Scientist: The starting design is an antibody Fv against a bacterial 2Fe-2S iron-sulfur cluster binding domain-containing protein.

The target is: MSTLRFKPSGKVLDVPKGTLLIDAIRSAGLPIASACGDELVCAKCGVRVLEGRVTRESPVERDTKRRNRVPPELRLACALRVHNDLIISADYWGSDS

The starting design is: VH: QVQLKESGPGLVAPSQSLSITCTVSGFSSPLVFDNWVRQPPGKGLEWLGMIKYDGDKYYNSALKSRLSISKDNSKSQVFLKMNSLHTDDTARYYCARLDSEGVSYWGQGTTLTVSS VL: DIQMTQSPASLSASVGETVTITCRASGNVDDDLAWYQQKQGKSPQLLVYYASKLADGVPSRFSGSGSGTQYSLKINSLQPEDFGSYYCQHYDDTSWTFGGGTKLEIK

The predicted pose of the binder on its target:
Amino acid sequence: MSTLRFKPSGKVLDVPKGTLLIDAIRSAGLPIASACGDELVCAKCGVRVLEGRVTRESPVERDTKRRNRVPPELRLACALRVHNDLIISADYWGSDS
Amino acid sequence: QVQLKESGPGLVAPSQSLSITCTVSGFSSPLVFDNWVRQPPGKGLEWLGMIKYDGDKYYNSALKSRLSISKDNSKSQVFLKMNSLHTDDTARYYCARLDSEGVSYWGQGTTLTVSS
Amino acid sequence: DIQMTQSPASLSASVGETVTITCRASGNVDDDLAWYQQKQGKSPQLLVYYASKLADGVPSRFSGSGSGTQYSLKINSLQPEDFGSYYCQHYDDTSWTFGGGTKLEIK
């Protein structure tokens, strides 16, 4: 299990290791754009990893971000799996709900 | 678990066309590159081409004129077509998927023999 | 176009020995480099990706190293199941390139 902490809401969620980050965010009830079923899925799912170790961007994630002009500091929630405890934020998350 | 499985004709005459299907299961993210690789008997691995999540395609330049890669996302299938077969195309054909974390997943391969 | 030169093409070694296989890229591959093991009649099995990250389930006697254009796979204390063929591979967003392979045989 790995613990996710979401800012600014303060929500906390425990998920199995290997859980796709976008699925964990949806389980927490947080808004996240775009289903991962489209051809350019998750280009609008950018998040900030504030703390915790994540995998290096693969050619797949890098190509997707480049095509969609996603800022380099963001990671795509549909491209990351949760392997460690993380603190995550997104510019489009409001105050607590 | 993630599984890839190739299905093809086994034996084909020279000058005819090859069609191979790769069926993928157990994979939840669409952010992938799907690749085709072949291996002639006793020889090394040769990359044939790639289809990206958005449908863009790239081919081995030496074989580009004979290759076509496509996919059907609704069936989780990737297709390889190769025209104008020659006996040198005898090989084991693999599909392989590169995920967003940089891990590759391989099928067991399917053998194509090109013979009169 | 990146080309991968793998050496040696074949290698004989005894159980318990340590071996090193090398791969040279024609240009900087920025650690987007993988190593595979392939046993006779089987599909390639991922050993290492990102030059040095061990794939799940791969024994710790395998290790990858290098950067830029020079990469190595090291196998410590060879076991009988380690004999077979090994390939390096560069992977990027437009192509894959394999090294020529190394056949590791029992001495």
């Amino acid at each position: 299990m790995s613990t996710l902490r979401f800012k600014p809401s303060g929500k906390v969620l425990d998920v199995p290791k290997g859980t796709l980050l976008i699925d964990a965010i949806r389980s927490a009830g947080l808004p996240i754009a775009s289903a991962c079923g489209d051809e350019l899925v998750c280009a609008k799912c950018g998040v900030r990893v504030l703390e915790g170790r994540v995998t290096r961007e693969s050619p797949v994630e890098r190509d997707t971000k480049r095509r969609n002009r996603v800022p380099p500091e963001l990671r795509l929630a549909c491209a990351l799996r949760v392997h460690n405890d993380l603190i995550i934020s997104a510019d489009y998350w409001g105050s607590d709900s | 678990q993630v599984q890839l499985k190739e299905s093809g004709p086994g034996l084909v005459a020279p000058s005819q066309s090859l069609s191979i299907t790769c069926t993928v299961s157990g994979f939840s993210s669409p952010l992938v590159f799907d690749n085709w690789v072949r291996q002639p008997p006793g020889k090394g691995l040769e990359w044939l081409g790639m289809i990206k999540y958005d449908g863009d395609k790239y081919y081995n330049s030496a074989l580009k004129s004979r290759l076509s890669i496509s996919k059907d996302n609704s069936k989780s299938q990737v297709f390889l077509k190769m025209n104008s077969l020659h006996t040198d195309d005898t090989a084991r054909y693999y599909c392989a998927r590169l995920d967003s974390e940089g891990v590759s997943y391989w099928g067991q391969g399917t053998t194509l023999t090109v013979s009169s | 176009d990146i080309q991968m030169t793998q050496s040696p093409a074949s290698l004989s070694a005894s159980v318990g020995e340590t071996v090193t296989i090398t791969c040279r890229a024609s240009g900087n591959v920025d650690d987007d480099l993988a190593w595979y093991q392939q046993k006779q009649g089987k599909s390639p099995q991922l050993l290492v990706y990102y030059a040095s990250k061990l794939a799940d389930g791969v024994p710790s006697r395998f290790s990858g190293s290098g950067s830029g254009t020079q990469y190595s796979l090291k196998i410590n204390s060879l076991q009988p199941e380690d004999f077979g063929s090994y390939y390096c591979q560069h992977y990027d967003d437009t192509s894959w390139t394999f090294g020529g392979g190394t056949k590791l045989e029992i001495k």

Numbering runs sequentially along each chain. How does the antibody sit?

Colleague: The structures and binding effects, however plausible, are all computed rather than measured. Heavy Phe33 and Leu98 cover target Pro59 and Val60 at the start of a helix. Around them, antibody aspartates pair with target arginines: heavy Asp54 and Asp56 with Arg67, light Asp30 with Arg56, light Asp32 with Arg56 and Arg62, and light Asp93 with Arg66. This design is our first reference.

Scientist: Suppose someone swaps in heavy S100V. Is that an upgrade for binding?

Colleague: Yes, a predicted upgrade, and the variant becomes the reference. In CDR-H3, serine touches target Ala79 and hydrogen-bonds to its backbone. Valine gives up that bond, keeps its own backbone bond to target Ser58, and rests against Val60, Glu61 and Ala79. The added nonpolar contact probably helps, as may a new salt bridge from heavy Glu101 to target Arg81.

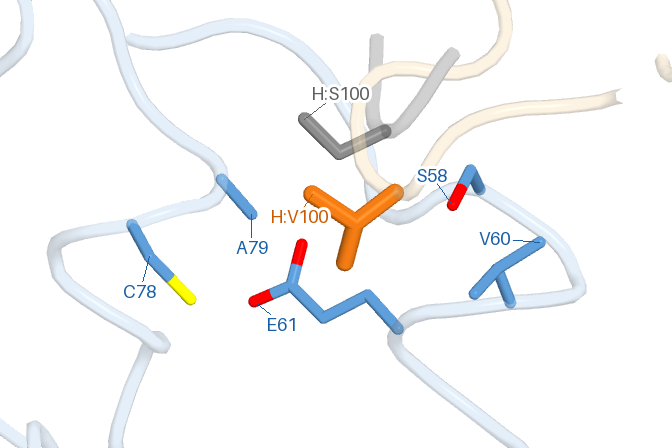
Heavy S100V, with the old side chain gray, the new one orange, and target Ser58, Val60, Glu61, Cys78 and Ala79 blue. Throughout, dashed lines are the polar contacts of just the one model drawn; the discussion ignores those that don't recur across predictions.

Scientist: Would light L33F be a gain or a loss?

Colleague: Neither one, as modelled, so the reference stays. Neither side chain at this CDR-L1 position makes lasting contact with the target.

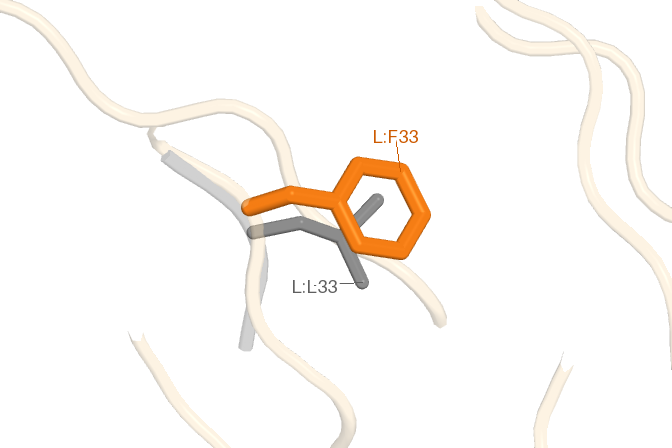
Light L33F, with no target residue near enough to draw.

Scientist: After heavy K57T, does the antibody bind more or less avidly?

Colleague: Apparently neither; predicted binding looks unchanged, and lysine stays. This CDR-H2 position is off the interface before and after.

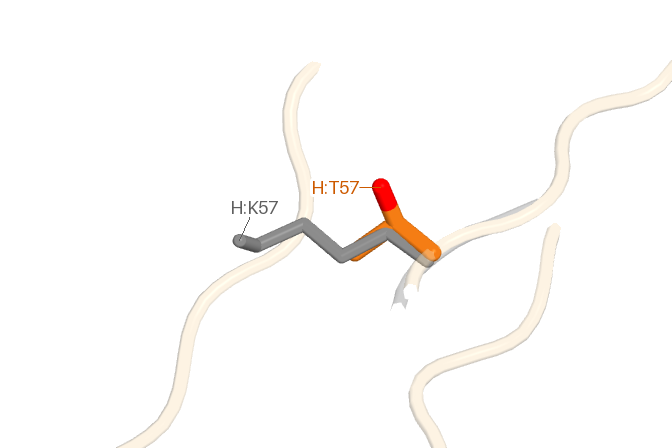
Heavy K57T, with no target residue in drawing range.

Scientist: Suppose we put in heavy V100W. Is that an upgrade?

Colleague: No, a large predicted downgrade. The variant has no reliably modelled binding arrangement, so its contacts are unknown. Tryptophan is probably too bulky for valine's place against target Val60, Glu61 and Ala79.

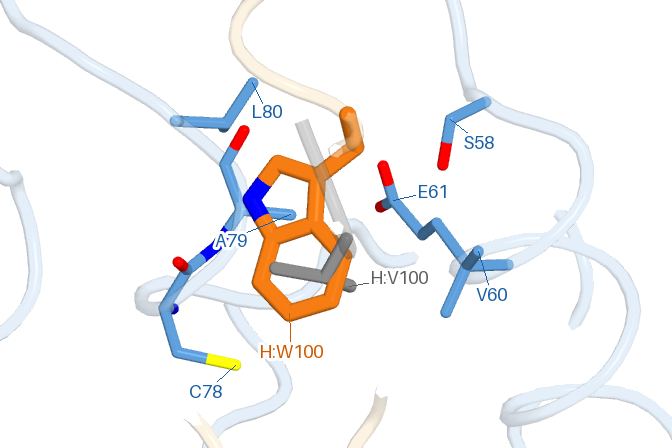
Heavy V100W laid onto the reference's pose, beside target Ser58, Val60, Glu61 and Cys78 to Leu80.

Scientist: Would heavy V100F be a gain or a loss?

Colleague: A large computed loss. Phenylalanine keeps valine's contacts and also reaches target Leu76 and Cys78. However, heavy Leu31 loses its packing against target Thr64, and heavy Glu101 against target Ala79 and Arg81. The ring seems to fit at its neighbours' expense, so valine stays.

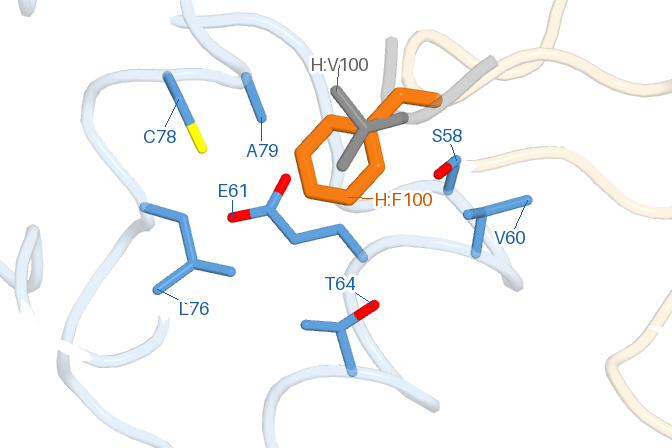
Heavy V100F among target Val60, Glu61, Thr64, Leu76, Cys78 and Ala79.

Scientist: After heavy V32T, is binding more or less avid?

Colleague: More avid, the prediction suggests, and this becomes the reference. Both CDR-H1 residues only graze target Val60. Threonine adds a hydroxyl at similar size, but the contacts don't explain the gain.

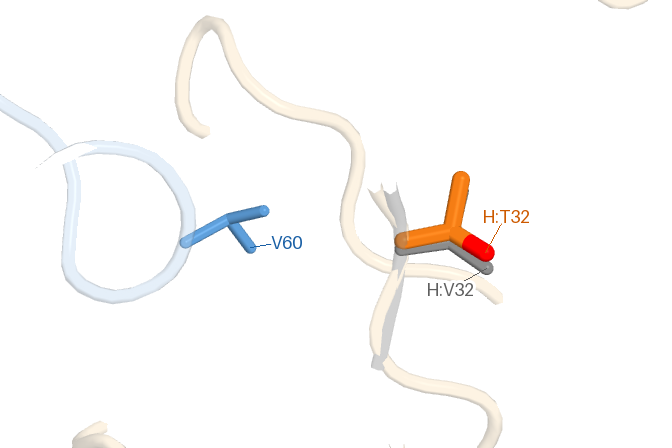
Heavy V32T beside target Val60.

Scientist: Suppose heavy K57T goes into this new reference. Is that an upgrade?

Colleague: No, more of a wash in the prediction, and it isn't kept. Neither residue engages the target, though heavy Tyr53 loses a hydrogen bond to target Asp63.

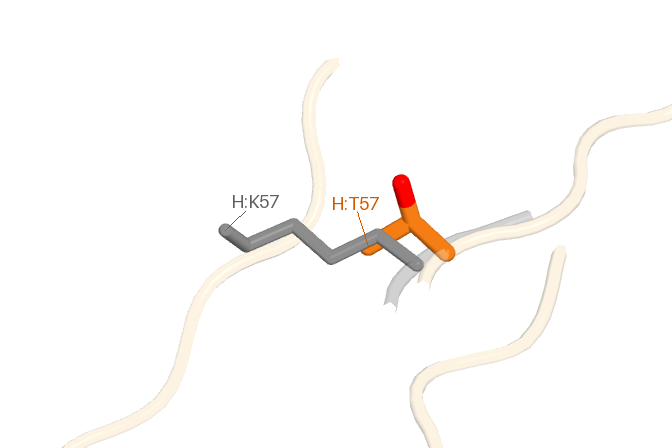
Heavy K57T, with no target residue close enough to show.

Scientist: Would heavy F33R be a gain or a loss?

Colleague: A large predicted loss, with no dependable placement on the target. The CDR-H1 phenylalanine lies over target Pro59, Val60 and Asp63. A flexible, charged arginine is presumably a poor cover for the nonpolar proline and valine.

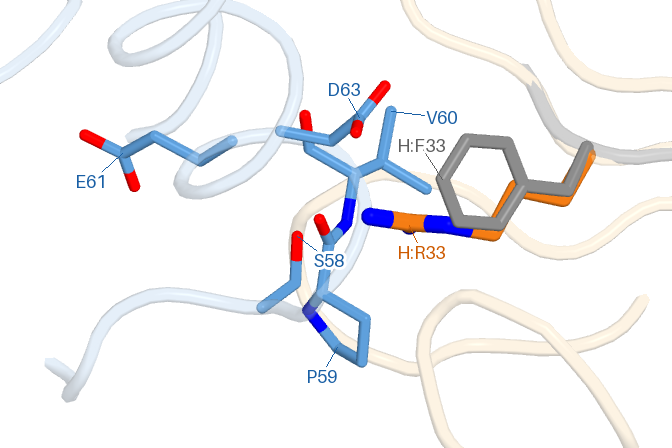
Heavy F33R laid onto the reference's pose, near target Pro59, Val60 and Asp63.

Scientist: With heavy D99N and heavy S104M together, does it bind more or less avidly?

Colleague: More avidly, as modelled, and both CDR-H3 mutations join the reference. Position 99 just brushes target Ser58 and Val60 either way, while 104 stays off the interface. Elsewhere, heavy Lys52 comes near the like-charged target Arg66. None of this explains the gain, and neither mutation can be credited alone.

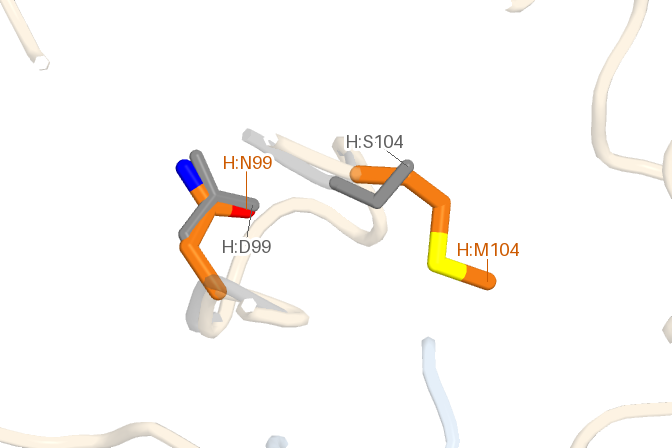
Heavy D99N and S104M, with no target residue near enough to draw.

Scientist: Suppose someone swaps in light D93Y. Is that an upgrade?

Colleague: No, a predicted downgrade. The CDR-L3 aspartate forms a salt bridge with target Arg66, despite lying near the negative Asp63. Tyrosine leans against Asp63 but forfeits the bridge, and heavy Tyr53 loses contact with target Arg67. The charge pair appears to be worth more than relief from the repulsion.

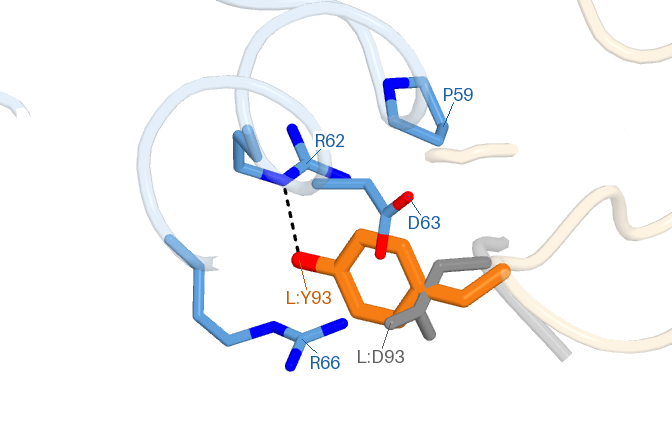
Light D93Y with target Pro59, Arg62, Asp63 and Arg66.

Scientist: Would going back with heavy V100S be a gain or a loss?

Colleague: A large computed loss. In this reference, valine nestles among target Val60, Glu61, Cys78 and Ala79. Serine keeps the backbone bond to target Ser58 but, of those four, touches only Ala79. It probably leaves the niche underfilled.

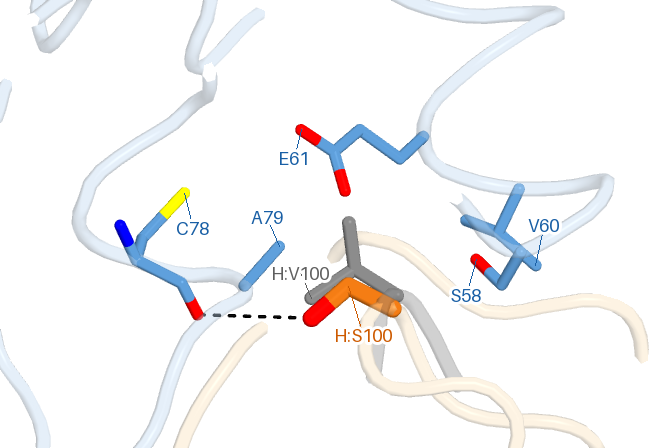
Heavy V100S with target Ser58, Val60, Glu61, Cys78 and Ala79.

Scientist: After heavy V100S together with light V29I, is binding more or less avid?

Colleague: Much less avid, by prediction. Serine now hydrogen-bonds to the backbone of target Cys78, but most of valine's packing is again gone, and heavy Leu31 leaves target Thr64. Light position 29, in CDR-L1, makes no lasting contact either way. Since V100S alone also fares far worse, it is the likely cause.

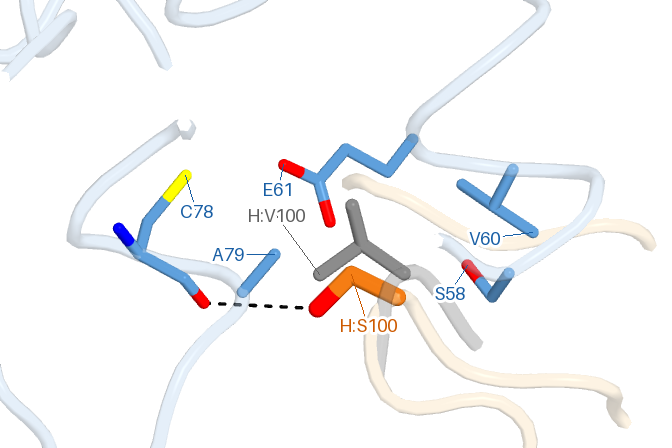
The heavy V100S mutation beside target Ser58, Val60, Glu61, Cys78 and Ala79.

Scientist: Suppose we put in heavy T32W. Is that an upgrade?

Colleague: No, a predicted wash, so threonine stays. Tryptophan likewise only skims target Val60. Heavy Leu31 trades target Cys42 for Cys36, and heavy Tyr53 loses hydrogen bonds to target Asp63 and the Thr64 backbone, without evident net cost.

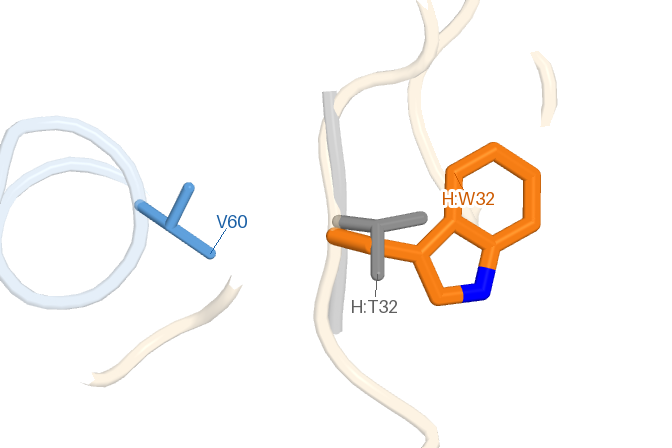
Heavy T32W beside target Val60.

Scientist: Would light D32K be a gain or a loss?

Colleague: A large modelled loss. The CDR-L1 aspartate pairs with target Arg62, and lysine puts a positive charge there instead, probably turning attraction into repulsion. Other contacts go too, including the backbone bond from light Asp30 to target Arg56.

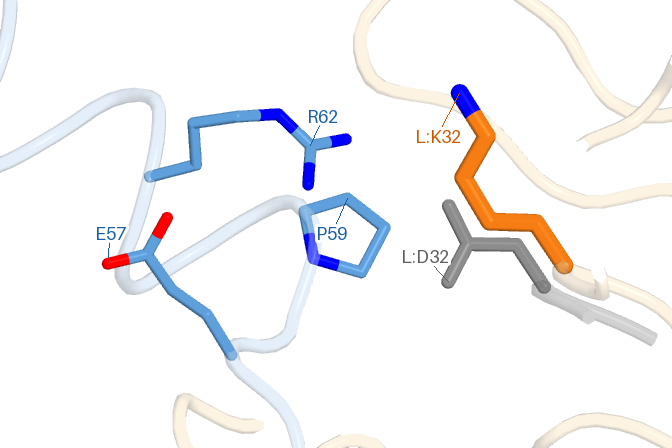
Light D32K with target Glu57, Pro59 and Arg62.

Scientist: After heavy S29G, does it bind more or less avidly?

Colleague: Apparently neither; computed binding is about the same, and the reference stands. Neither serine nor glycine at this CDR-H1 position holds a contact with the target.

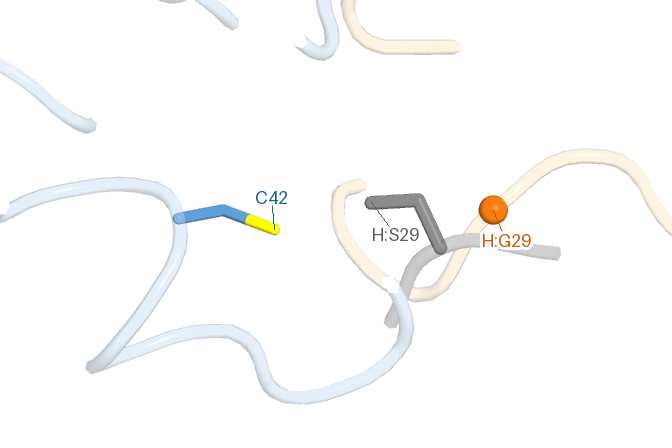
Heavy S29G with target Cys42.

Scientist: Suppose heavy E101S and light D32M go in together. Is that an upgrade?

Colleague: No, a large predicted downgrade. Heavy Glu101 in CDR-H3 gives up its salt bridge to target Arg81, and light Asp32 its bridge to target Arg62. Serine bonds to the backbone of target Ala79 and methionine touches target Pro59, but these neutral contacts seem poor substitutes. Each mutation's share of the loss is unclear.

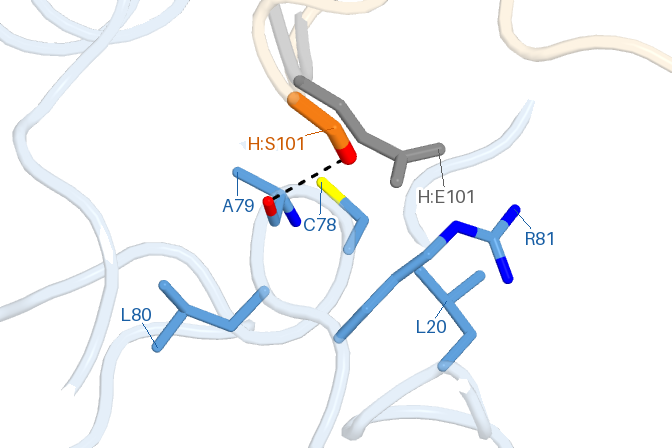
Heavy E101S with target Leu20 and Cys78 to Arg81.

Scientist: Would heavy N99W be a gain or a loss?

Colleague: A large loss, as predicted. Asparagine only grazes target Ser58 and Val60, whereas tryptophan reaches Leu20 and Arg81. Its bulk may strain CDR-H3, but the contacts alone don't explain the drop.

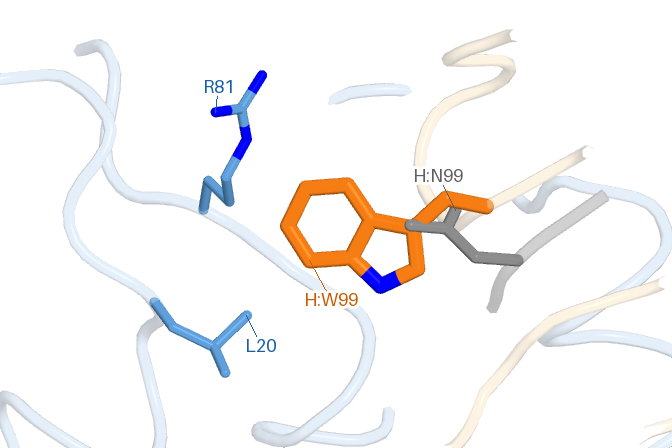
Heavy N99W with target Leu20 and Arg81.

Scientist: Which design comes out best overall?

Colleague: The one carrying heavy V32T, D99N, S100V and S104M, with the light chain unchanged. It is predicted to bind far better than the start, and its interface is modelled with confidence.

Its sequence is: VH: QVQLKESGPGLVAPSQSLSITCTVSGFSSPLTFDNWVRQPPGKGLEWLGMIKYDGDKYYNSALKSRLSISKDNSKSQVFLKMNSLHTDDTARYYCARLNVEGVMYWGQGTTLTVSS VL: DIQMTQSPASLSASVGETVTITCRASGNVDDDLAWYQQKQGKSPQLLVYYASKLADGVPSRFSGSGSGTQYSLKINSLQPEDFGSYYCQHYDDTSWTFGGGTKLEIK

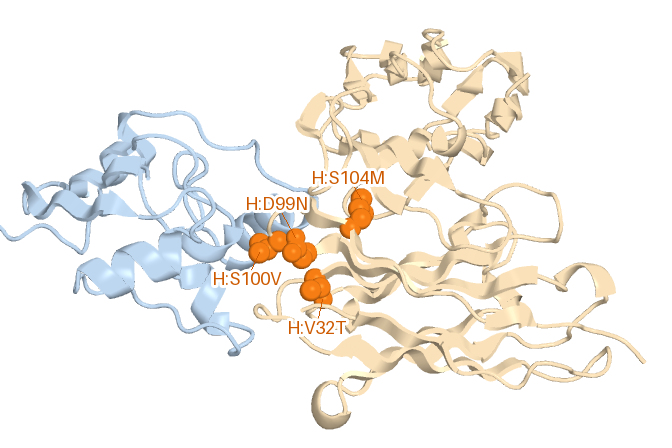
The whole final complex, with the target pale blue, the antibody pale orange, and side chains that differ from the start as orange spheres.

Scientist: So what does this target want from a binder?

Colleague: The predictions favor a nonpolar centre with acidic residues around it. Heavy Phe33 covers target Pro59 and Val60, helped by heavy Leu98 and, at Pro59, light Tyr91. Heavy 100 does best with compact, hydrophobic valine: serine seems too small and polar, phenylalanine and tryptophan too large.

Around that centre, they favor carboxylates facing target arginines: light Asp32 at Arg62, light Asp93 at Arg66, and possibly heavy Glu101 at Arg81. Heavy Asp54 and Asp56 also pair with target Arg67, though no variant tests them. Heavy Thr32 and the heavy Asn99 and Met104 pair are favored for reasons the contacts don't reveal.

The changes they argue against are arginine at heavy 33, tryptophan at heavy 99, large rings at heavy 100, and trading those salt bridges for neutral contacts or a positive charge.